# Mutating a nanobody against a Methylococcaceae acyl carrier protein

The target was an acyl carrier protein from Methylococcaceae: MDKNTVIAQLAAHLQHSAPEQTGELTPDTPLLDDWFAHSMEVIQMVLFLEQRFGIKLGDADISADNFETLDALSDFVLAKLAG

The starting binder was a 119-residue nanobody: QVQLAETGGGLVQPGGARTLSCAASESITSFELLGWYRQAPGKPRELVAEIDDDGDEYYGDSLKGRFTISRDNAANTVNLQMNNLAPEDTALYYCNAERILGYVVESYWGQGTQVTVSS

The predicted pose of the binder on its target:
Amino acid sequence: MDKNTVIAQLAAHLQHSAPEQTGELTPDTPLLDDWFAHSMEVIQMVLFLEQRFGIKLGDADISADNFETLDALSDFVLAKLAG
Amino acid sequence: QVQLAETGGGLVQPGGARTLSCAASESITSFELLGWYRQAPGKPRELVAEIDDDGDEYYGDSLKGRFTISRDNAANTVNLQMNNLAPEDTALYYCNAERILGYVVESYWGQGTQVTVSS
Repeated sequence: MDKNTVIAQLAAHLQHSAPEQTGELTPDTPLLDDWFAHSMEVIQMVLFLEQRFGIKLGDADISADNFETLDALSDFVLAKLAG
Repeated sequence: QVQLAETGGGLVQPGGARTLSCAASESITSFELLGWYRQAPGKPRELVAEIDDDGDEYYGDSLKGRFTISRDNAANTVNLQMNNLAPEDTALYYCNAERILGYVVESYWGQGTQVTVSS
């Protein structure tokens, strides 16, 4: 699975879970202030990542560095899939 | 600007089957993710099925293997085979396509096709 495919799957999930968001979504769009403004959105993304990609996230994985953009989150997913 | 056009909706008797088709104005091989969503009146939109560019298929939790997504590169369509339809499957069904082009995430939606299962 390549990075663009992961980004597309993450973007589809965000657009489905937050249909009221009208901001442009790019791999570099900051997510923490809008899409991940509340813990519910982060929890929903964690559940999606575990279900869709079959990976497990620990407390240290749920970090601003990993969740700040689709670019960062997709790199994190790919790293988990490789390890 | 990519256009998606859904066909195949209509009235179906309970237990019936139906195939929805989504035609794209550009090659469907250019998208990383193609999918179908549905929305019944008064309910949130929900995932029905997705297929990625590796051919991996993903289905919504409530659909229990009754639905099958496929793509036909020669016809340039993404299709949803629906079997054993029930009144609770009544909804507006939307085609969706996602593409990463340059450093932009492109998301396209069709206008939807209505599937109505008589009670």

Residues are numbered sequentially along each chain, not by an antibody scheme. All structures and outcomes here are a model's predictions, plausible but untested by experiment.

## The site

The site centered on the target's first helix, from Asn4 to His16, flanked by its Leu25–Asp28 loop and its Arg52. The nanobody met this helix with all three complementarity-determining regions (CDRs) and with framework residues Tyr37 and Arg45. CDR2 also reached the target's Arg52, while CDR3 lay against the loop. Each round mutated the best design so far, called the parent.

## Round 1: Y58Q

Y58Q, in CDR2, made the nanobody far less likely to bind, by the model. Tyr58 had hydrogen-bonded to target Gln9 and rested against both Gln9 and Arg52. The mutant could not be placed reliably on the target. Glutamine can also form hydrogen bonds, so the missing ring was the likelier cause.

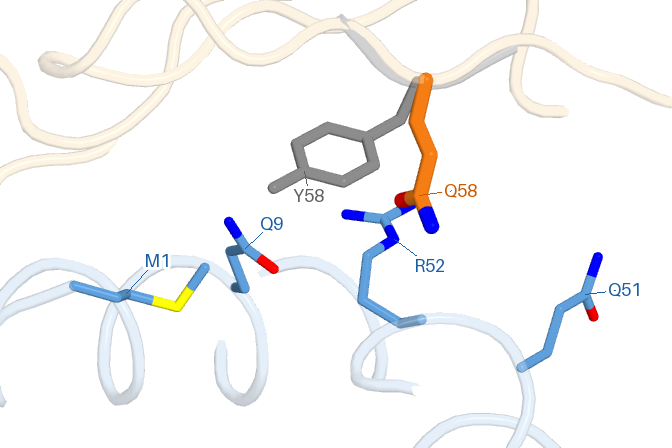
Y58Q is shown with the old side chain in gray, the new one in orange, and target residues, including Gln9 and Arg52, in blue. Only one of the repeated predictions is pictured each time, with dashes for its possible hydrogen bonds; only those that persist from model to model count as bonds in the text.

## Round 2: Y58R

With Y58R, predicted binding was again far less likely, and no dependable complex emerged. Besides removing the ring, the mutation would have put a positive charge beside target Arg52, where repulsion may have added to the cost.

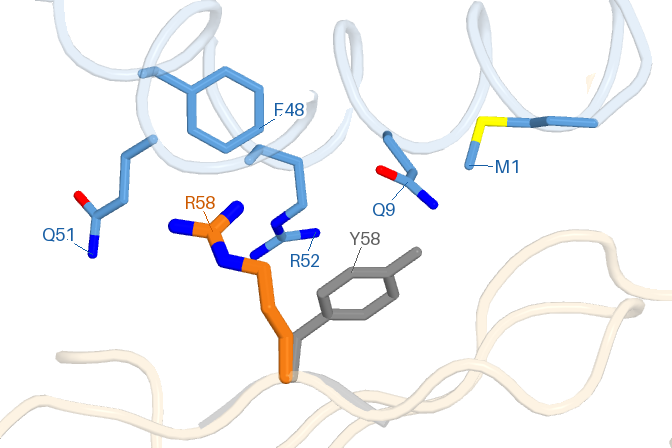
Y58R is shown beside target Gln9, Phe48, Gln51 and Arg52.

## Round 3: L33I+I100F

The model judged L33I+I100F much less likely to bind. Leu33 in CDR1 had covered target Ala8 and Gln9, while Ile100 in CDR3 had met target Asn4, Ile7 and Ala8. The mutant had no well-defined position. Both replacements were hydrophobic, which suggested a problem of shape, although neither could be blamed individually.

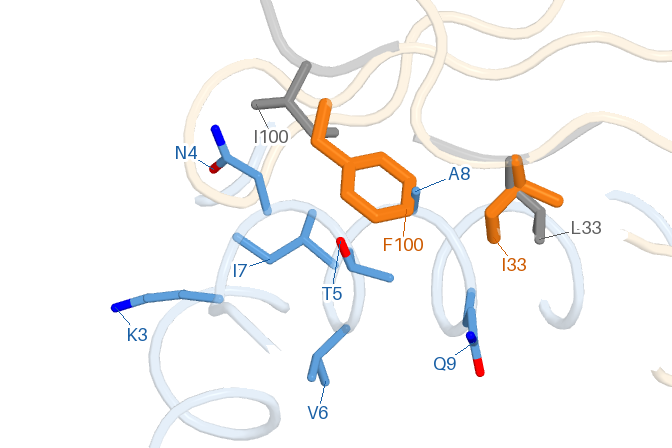
L33I+I100F is shown along target residues Lys3 to Gln9.

## Round 4: L33S

L33S sharply lowered the modelled likelihood of binding and left the complex uncertain. Serine is short and polar, and it probably could not replace the nonpolar surface that leucine had laid over target Ala8 and Gln9.

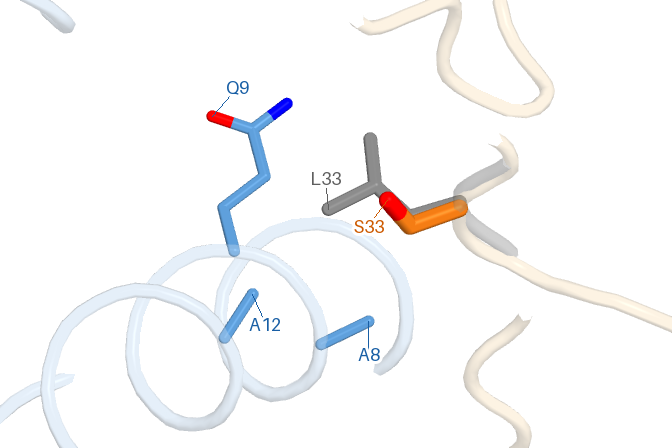
L33S is shown opposite target Ala8, Gln9 and Ala12.

## Round 5: E50R+D53A

The CDR2 pair E50R+D53A was far less likely to bind, by the model, and the starting design remained the parent. Glu50 had formed a salt bridge with target Arg52, and Asp53 had hydrogen-bonded to target Thr5 while lying near the like charge of target Asp2. No reliable arrangement was found for the mutant. Turning a salt bridge into two neighboring positive charges was a plausible cause, but E50R was never tested alone.

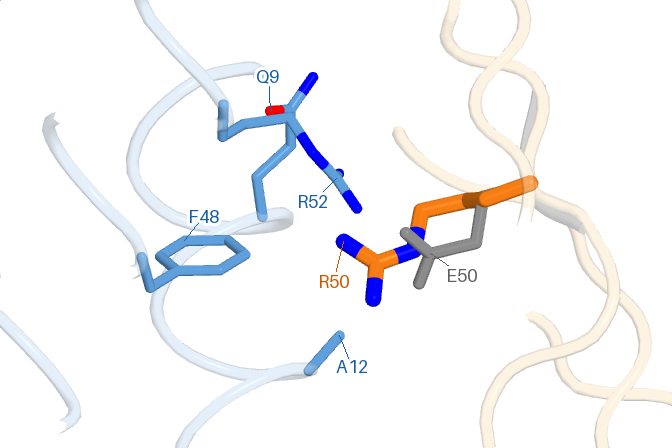
E50R is shown with target Gln9, Ala12, Phe48 and Arg52.

## Round 6: D52L+Y103N

D52L+Y103N was more likely to bind, by the model, and became the parent. In CDR2, Asp52 had touched target Thr5 and hydrogen-bonded to target Gln9; leucine packed against both. In CDR3, Asn103 only grazed the target loop, much as tyrosine had.

Elsewhere, binder Leu33 reached target Ala12, and binder Val105 gained a backbone-to-backbone hydrogen bond with target Leu25. Binder Tyr58 lost its contacts with target Gln9. Leucine may have spared the cost of stripping water from a charged group, though this round could not separate the two mutations.

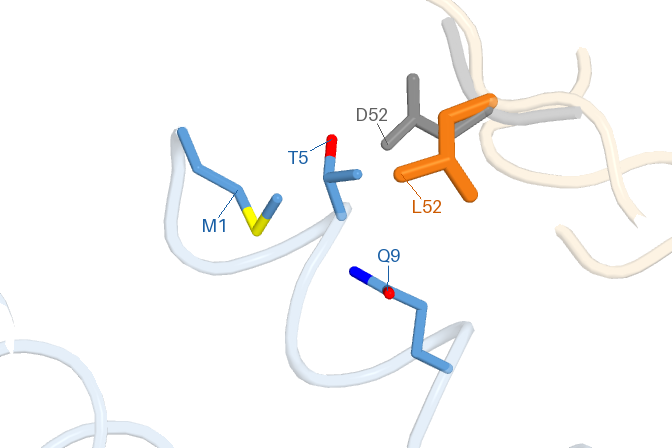
D52L is shown near target Met1, Thr5 and Gln9.

## Round 7: L33N+Y58E

Against the new parent, L33N+Y58E was predicted to be far less likely to bind. Leu33 had spanned target Ala8, Gln9 and Ala12, and Tyr58 had leaned on target Arg52. With polar groups replacing both packing surfaces, the model found no convincing complex. Either mutation might have been enough.

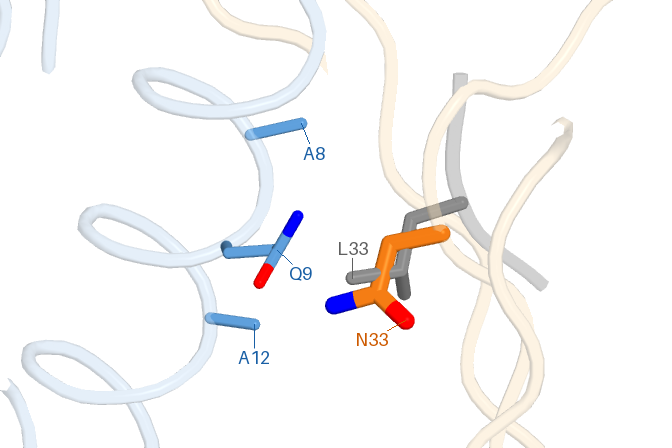
L33N is shown with target Ala8, Gln9 and Ala12.

## Round 8: L33D

L33D made binding less likely in the model. Aspartate kept the contact with target Ala8 but lost Gln9 and Ala12. Binder Arg45 exchanged its backbone hydrogen bond to target His16 for packing, and binder Glu98 reached target Ala11. As with serine, a short polar side chain seemed to cover the helix poorly. The contacts did not explain why aspartate cost less, and the two had different parents.

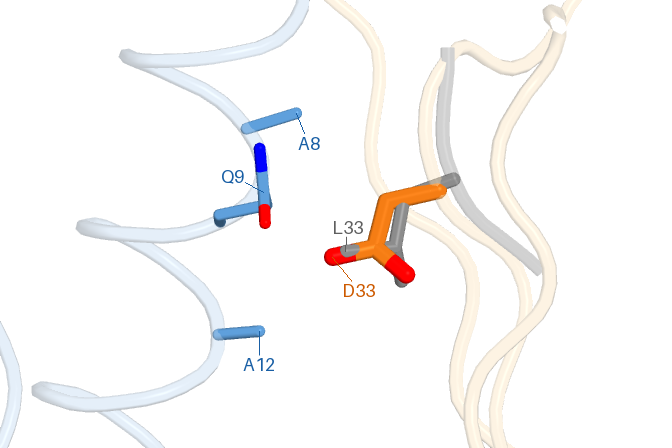
L33D is shown facing target Ala8, Gln9 and Ala12.

## Round 9: L52T+N103Y

L52T+N103Y left the predicted likelihood of binding about the same, so the parent was retained. Binder Thr52 met target Thr5 and Gln9 as leucine had, and the restored Tyr103 skimmed the target loop. The nanobody lost packing from Leu33 to target Ala12 and from Glu98 to target Ala8, along with Val105's backbone hydrogen bond.

This mutant differed from the start only by D52T, yet it matched the improved parent. The gain in round 6 therefore probably came from removing Asp52.

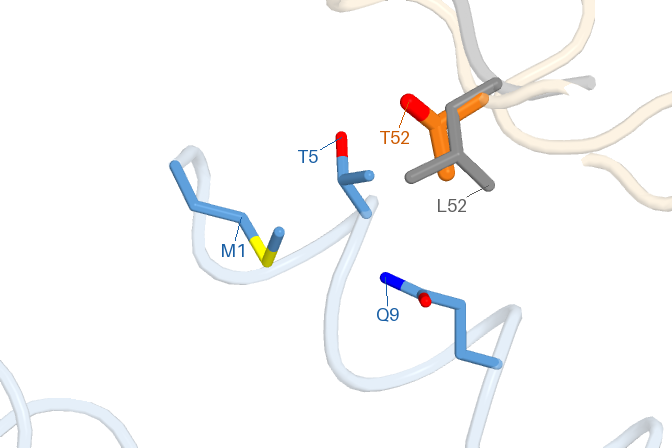
L52T is shown near target Met1, Thr5 and Gln9.

## Round 10: Y58F

The Y58F mutant was about as likely to bind as the parent, by the model, and was not adopted. Phenylalanine lay against target Arg52 just as tyrosine had. The hydroxyl appeared dispensable in this parent, where the hydrogen bond to target Gln9 was already gone.

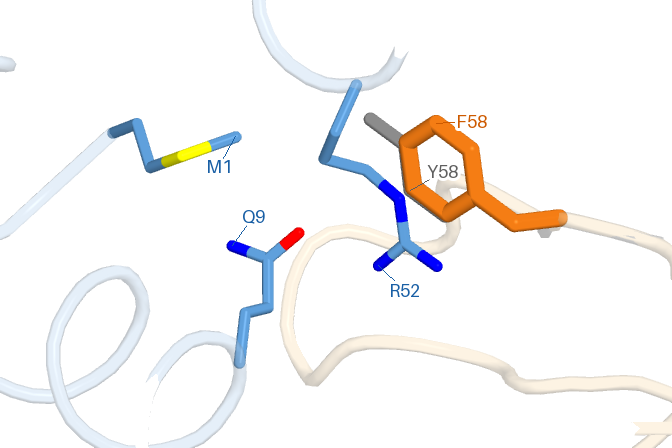
Y58F is shown with target Met1, Gln9 and Arg52.

## Round 11: Y58E

Y58E alone made predicted binding far less likely, and the nanobody had no clear placement. Although glutamate could in principle pair with target Arg52, opposite charge apparently did not substitute for a ring against that side chain. This mutation could by itself have accounted for the loss in round 7.

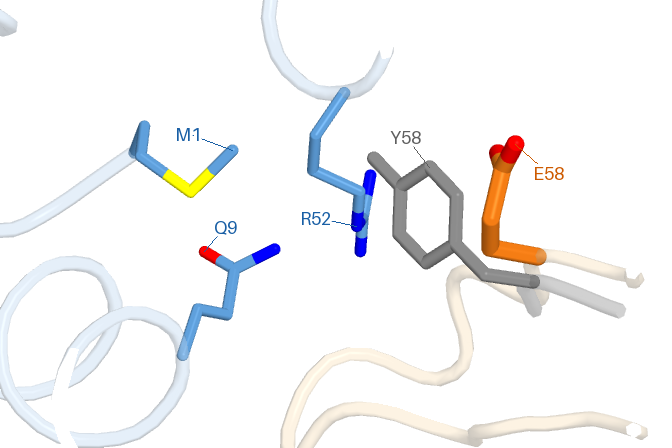
Y58E is shown beside target Met1, Gln9 and Arg52.

## Round 12: D53S

D53S made no appreciable difference to the modelled chance of binding, and Asp53 stayed. Serine removed the like-charge encounter with target Asp2, but it also lost the hydrogen bond to target Thr5, which it only brushed. The two effects may have cancelled.

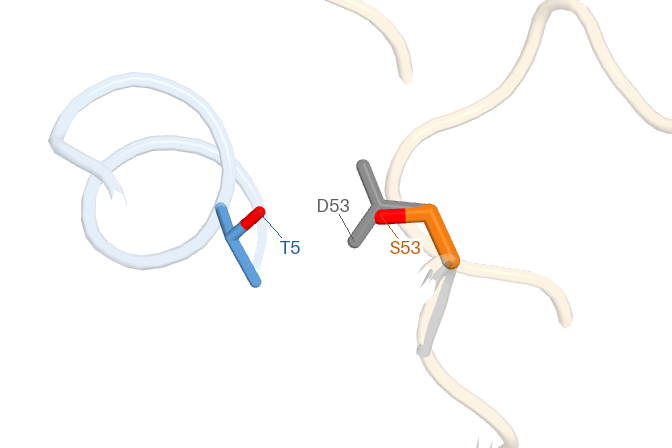
D53S is shown next to target Thr5.

## Round 13: Y58P

By the model, Y58P was less likely to bind. Proline still packed against target Arg52, and the penalty was milder than those of glutamine, arginine and glutamate. Its small nonpolar ring may have supplied part of the surface that an aromatic ring offered, though it could also have strained the backbone.

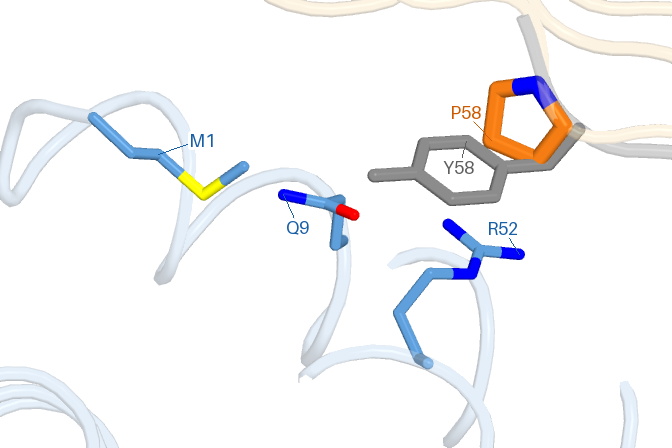
Y58P is shown with target Met1, Gln9 and Arg52.

## Round 14: E32L+N103K

E32L+N103K reduced the predicted likelihood of binding. In CDR1, Glu32 had lain against target Asn4 and Thr5, whereas leucine touched Asn4 and Ala8. Binder Lys103 remained at the fringe of the target loop. Binder Arg45 gained packing against target His16, and binder Asp53 was no longer close to target Asp2. Losing the contact with target Thr5 may have mattered, but the lysine's share was unknown.

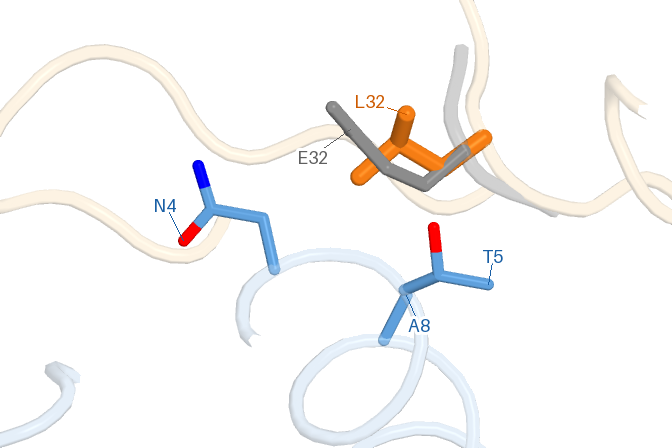
E32L is shown opposite target Asn4, Thr5 and Ala8.

## Round 15: V105I

V105I, in CDR3, raised the predicted likelihood of binding and was carried forward. Valine had contacted target Leu25 and Thr26. Isoleucine kept both and extended to Pro27 in the target's loop and Ile7 and Ala11 in its helix, although the backbone hydrogen bond to Leu25 disappeared.

Binder Asn103 settled against target Asp28, while binder Leu33 and Glu98 lost target Ala12 and Ala8, respectively. The extra carbon probably filled the hydrophobic space between helix and loop more completely.

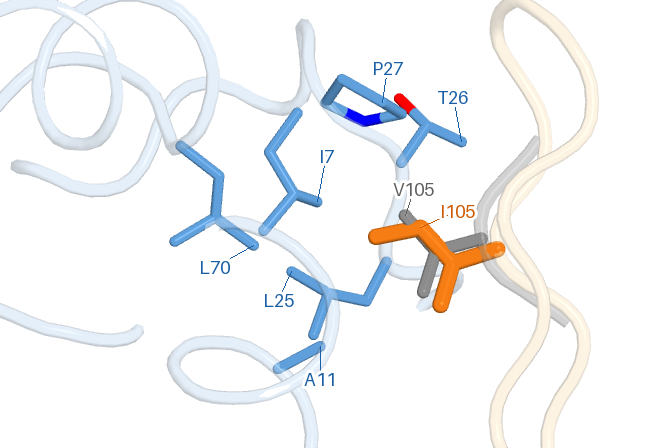
V105I is shown among target Ile7, Ala11, Leu25, Thr26, Pro27 and Leu70.

## Round 16: I105T

With I105T, the nanobody became much less likely to bind in the model. Isoleucine had bridged the target's helix and loop, but threonine gave no trustworthy complex. Threonine is close in size and shape to the valine tolerated earlier, so its hydroxyl was probably ill suited to these nonpolar surroundings.

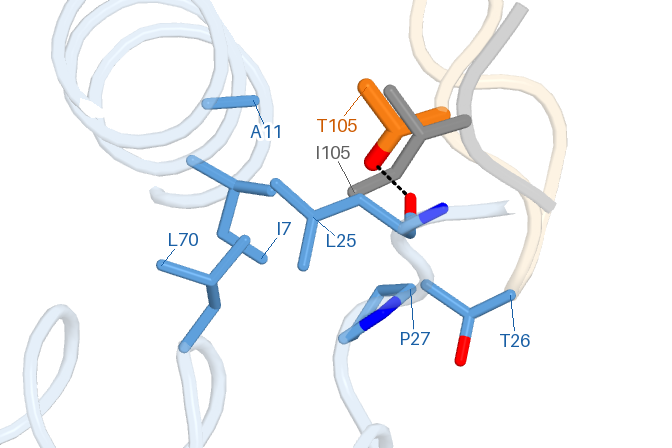
I105T is shown among target Ile7, Ala11, Leu25, Thr26, Pro27 and Leu70.

## Round 17: E32N

The model found E32N more likely to bind, and it became the parent. Asparagine stayed against target Asn4 and formed a hydrogen bond to target Thr5. Binder Asp53 no longer lay close to target Asp2, while binder Ser107 lost its hydrogen bond to target Gln15. A neutral amide plausibly suited this polar end of the helix, offering a hydrogen bond that leucine could not, without glutamate's charge.

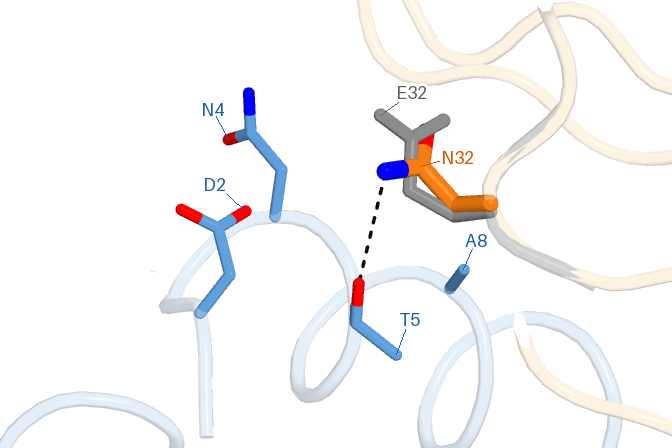
E32N is shown with target Asp2, Asn4, Thr5 and Ala8.

## Round 18: D54S

After D54S, in CDR2, predicted binding was about as likely as before, and the parent stood. Asp54 had scarcely reached target Met1, and serine made no persistent contact. The position seemed too peripheral to matter much.

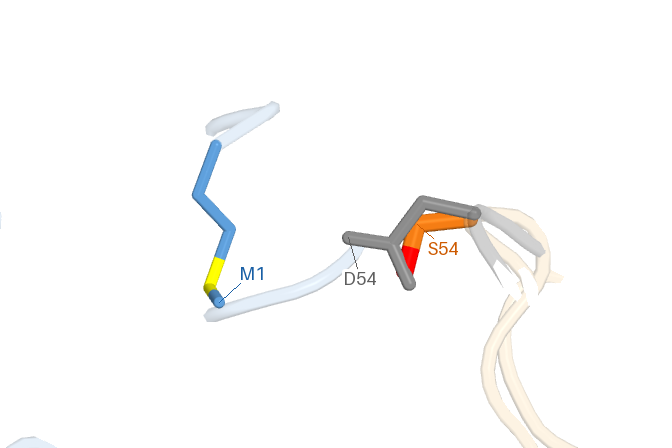
D54S is shown with target Met1.

## Round 19: E98V+I100V

The CDR3 pair E98V+I100V made the nanobody more likely to bind, by the model, and was kept. Glu98 had rested on target Ala12, whereas Val98 lay against target Ala8. Binder Val100 preserved isoleucine's contacts with target Asn4, Ile7 and Ala8. Removing a charge from beside the helix's alanines may have helped, but neither mutation was tested alone.

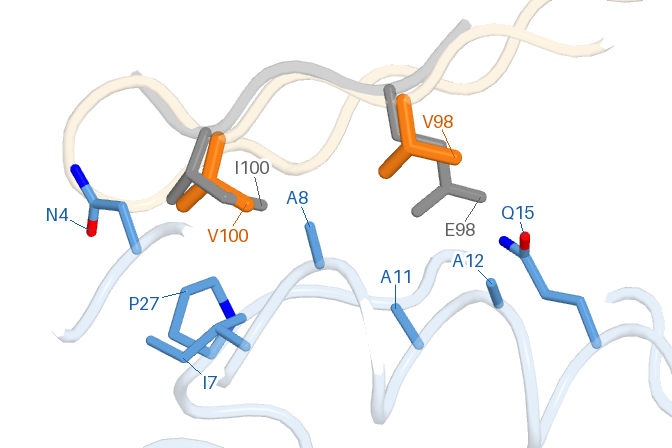
E98V+I100V is shown with target residues including Asn4, Ile7, Ala8 and Ala12.

## The resulting design

The best design carried E32N+D52L+E98V+I100V+Y103N+V105I: QVQLAETGGGLVQPGGARTLSCAASESITSFNLLGWYRQAPGKPRELVAEILDDGDEYYGDSLKGRFTISRDNAANTVNLQMNNLAPEDTALYYCNAVRVLGNVIESYWGQGTQVTVSS

By the model, it was far more likely to bind than the start, and its interface was predicted with confidence. In this complex, binder Ser107 again hydrogen-bonded to target Gln15, and framework Asp61 did so to target Gln51.

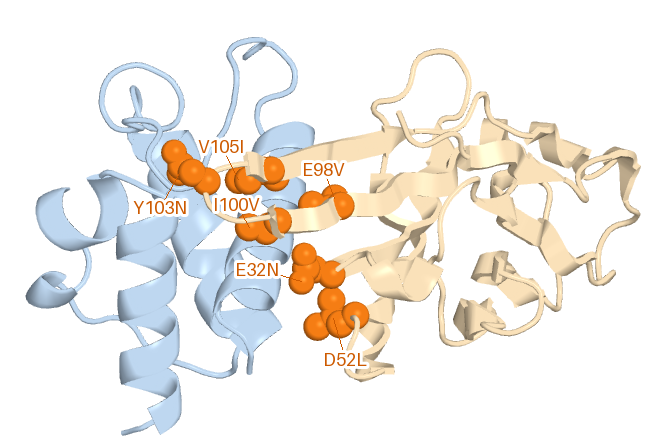
The whole complex is shown with the target in pale blue, the nanobody in pale orange, and side chains that differ from the start as orange spheres.

## What this target wants from a binder

The predictions favored aliphatic side chains along the target's first helix. These were the binder's Leu33 over target Ala8 and Gln9, its Val98 and Val100 as a pair around target Ala8, and its Ile105 between helix and loop. Near target Thr5, they favored an uncharged leucine or threonine at binder position 52 and a hydrogen-bonding asparagine at 32.

At target Arg52, the preferred designs combined an aromatic ring at binder position 58, either tyrosine or phenylalanine, with a salt bridge from Glu50. Binder positions 53 and 54 tolerated serine, and 103 appeared to accept tyrosine or asparagine.

The predictions argued against short polar residues at binder position 33, threonine at 105, and nonaromatic residues at 58, especially polar or charged ones. Arginine at 50, isoleucine at 33, phenylalanine at 100, leucine at 32 and lysine at 103 also warranted caution, although each was disfavored only as part of a pair.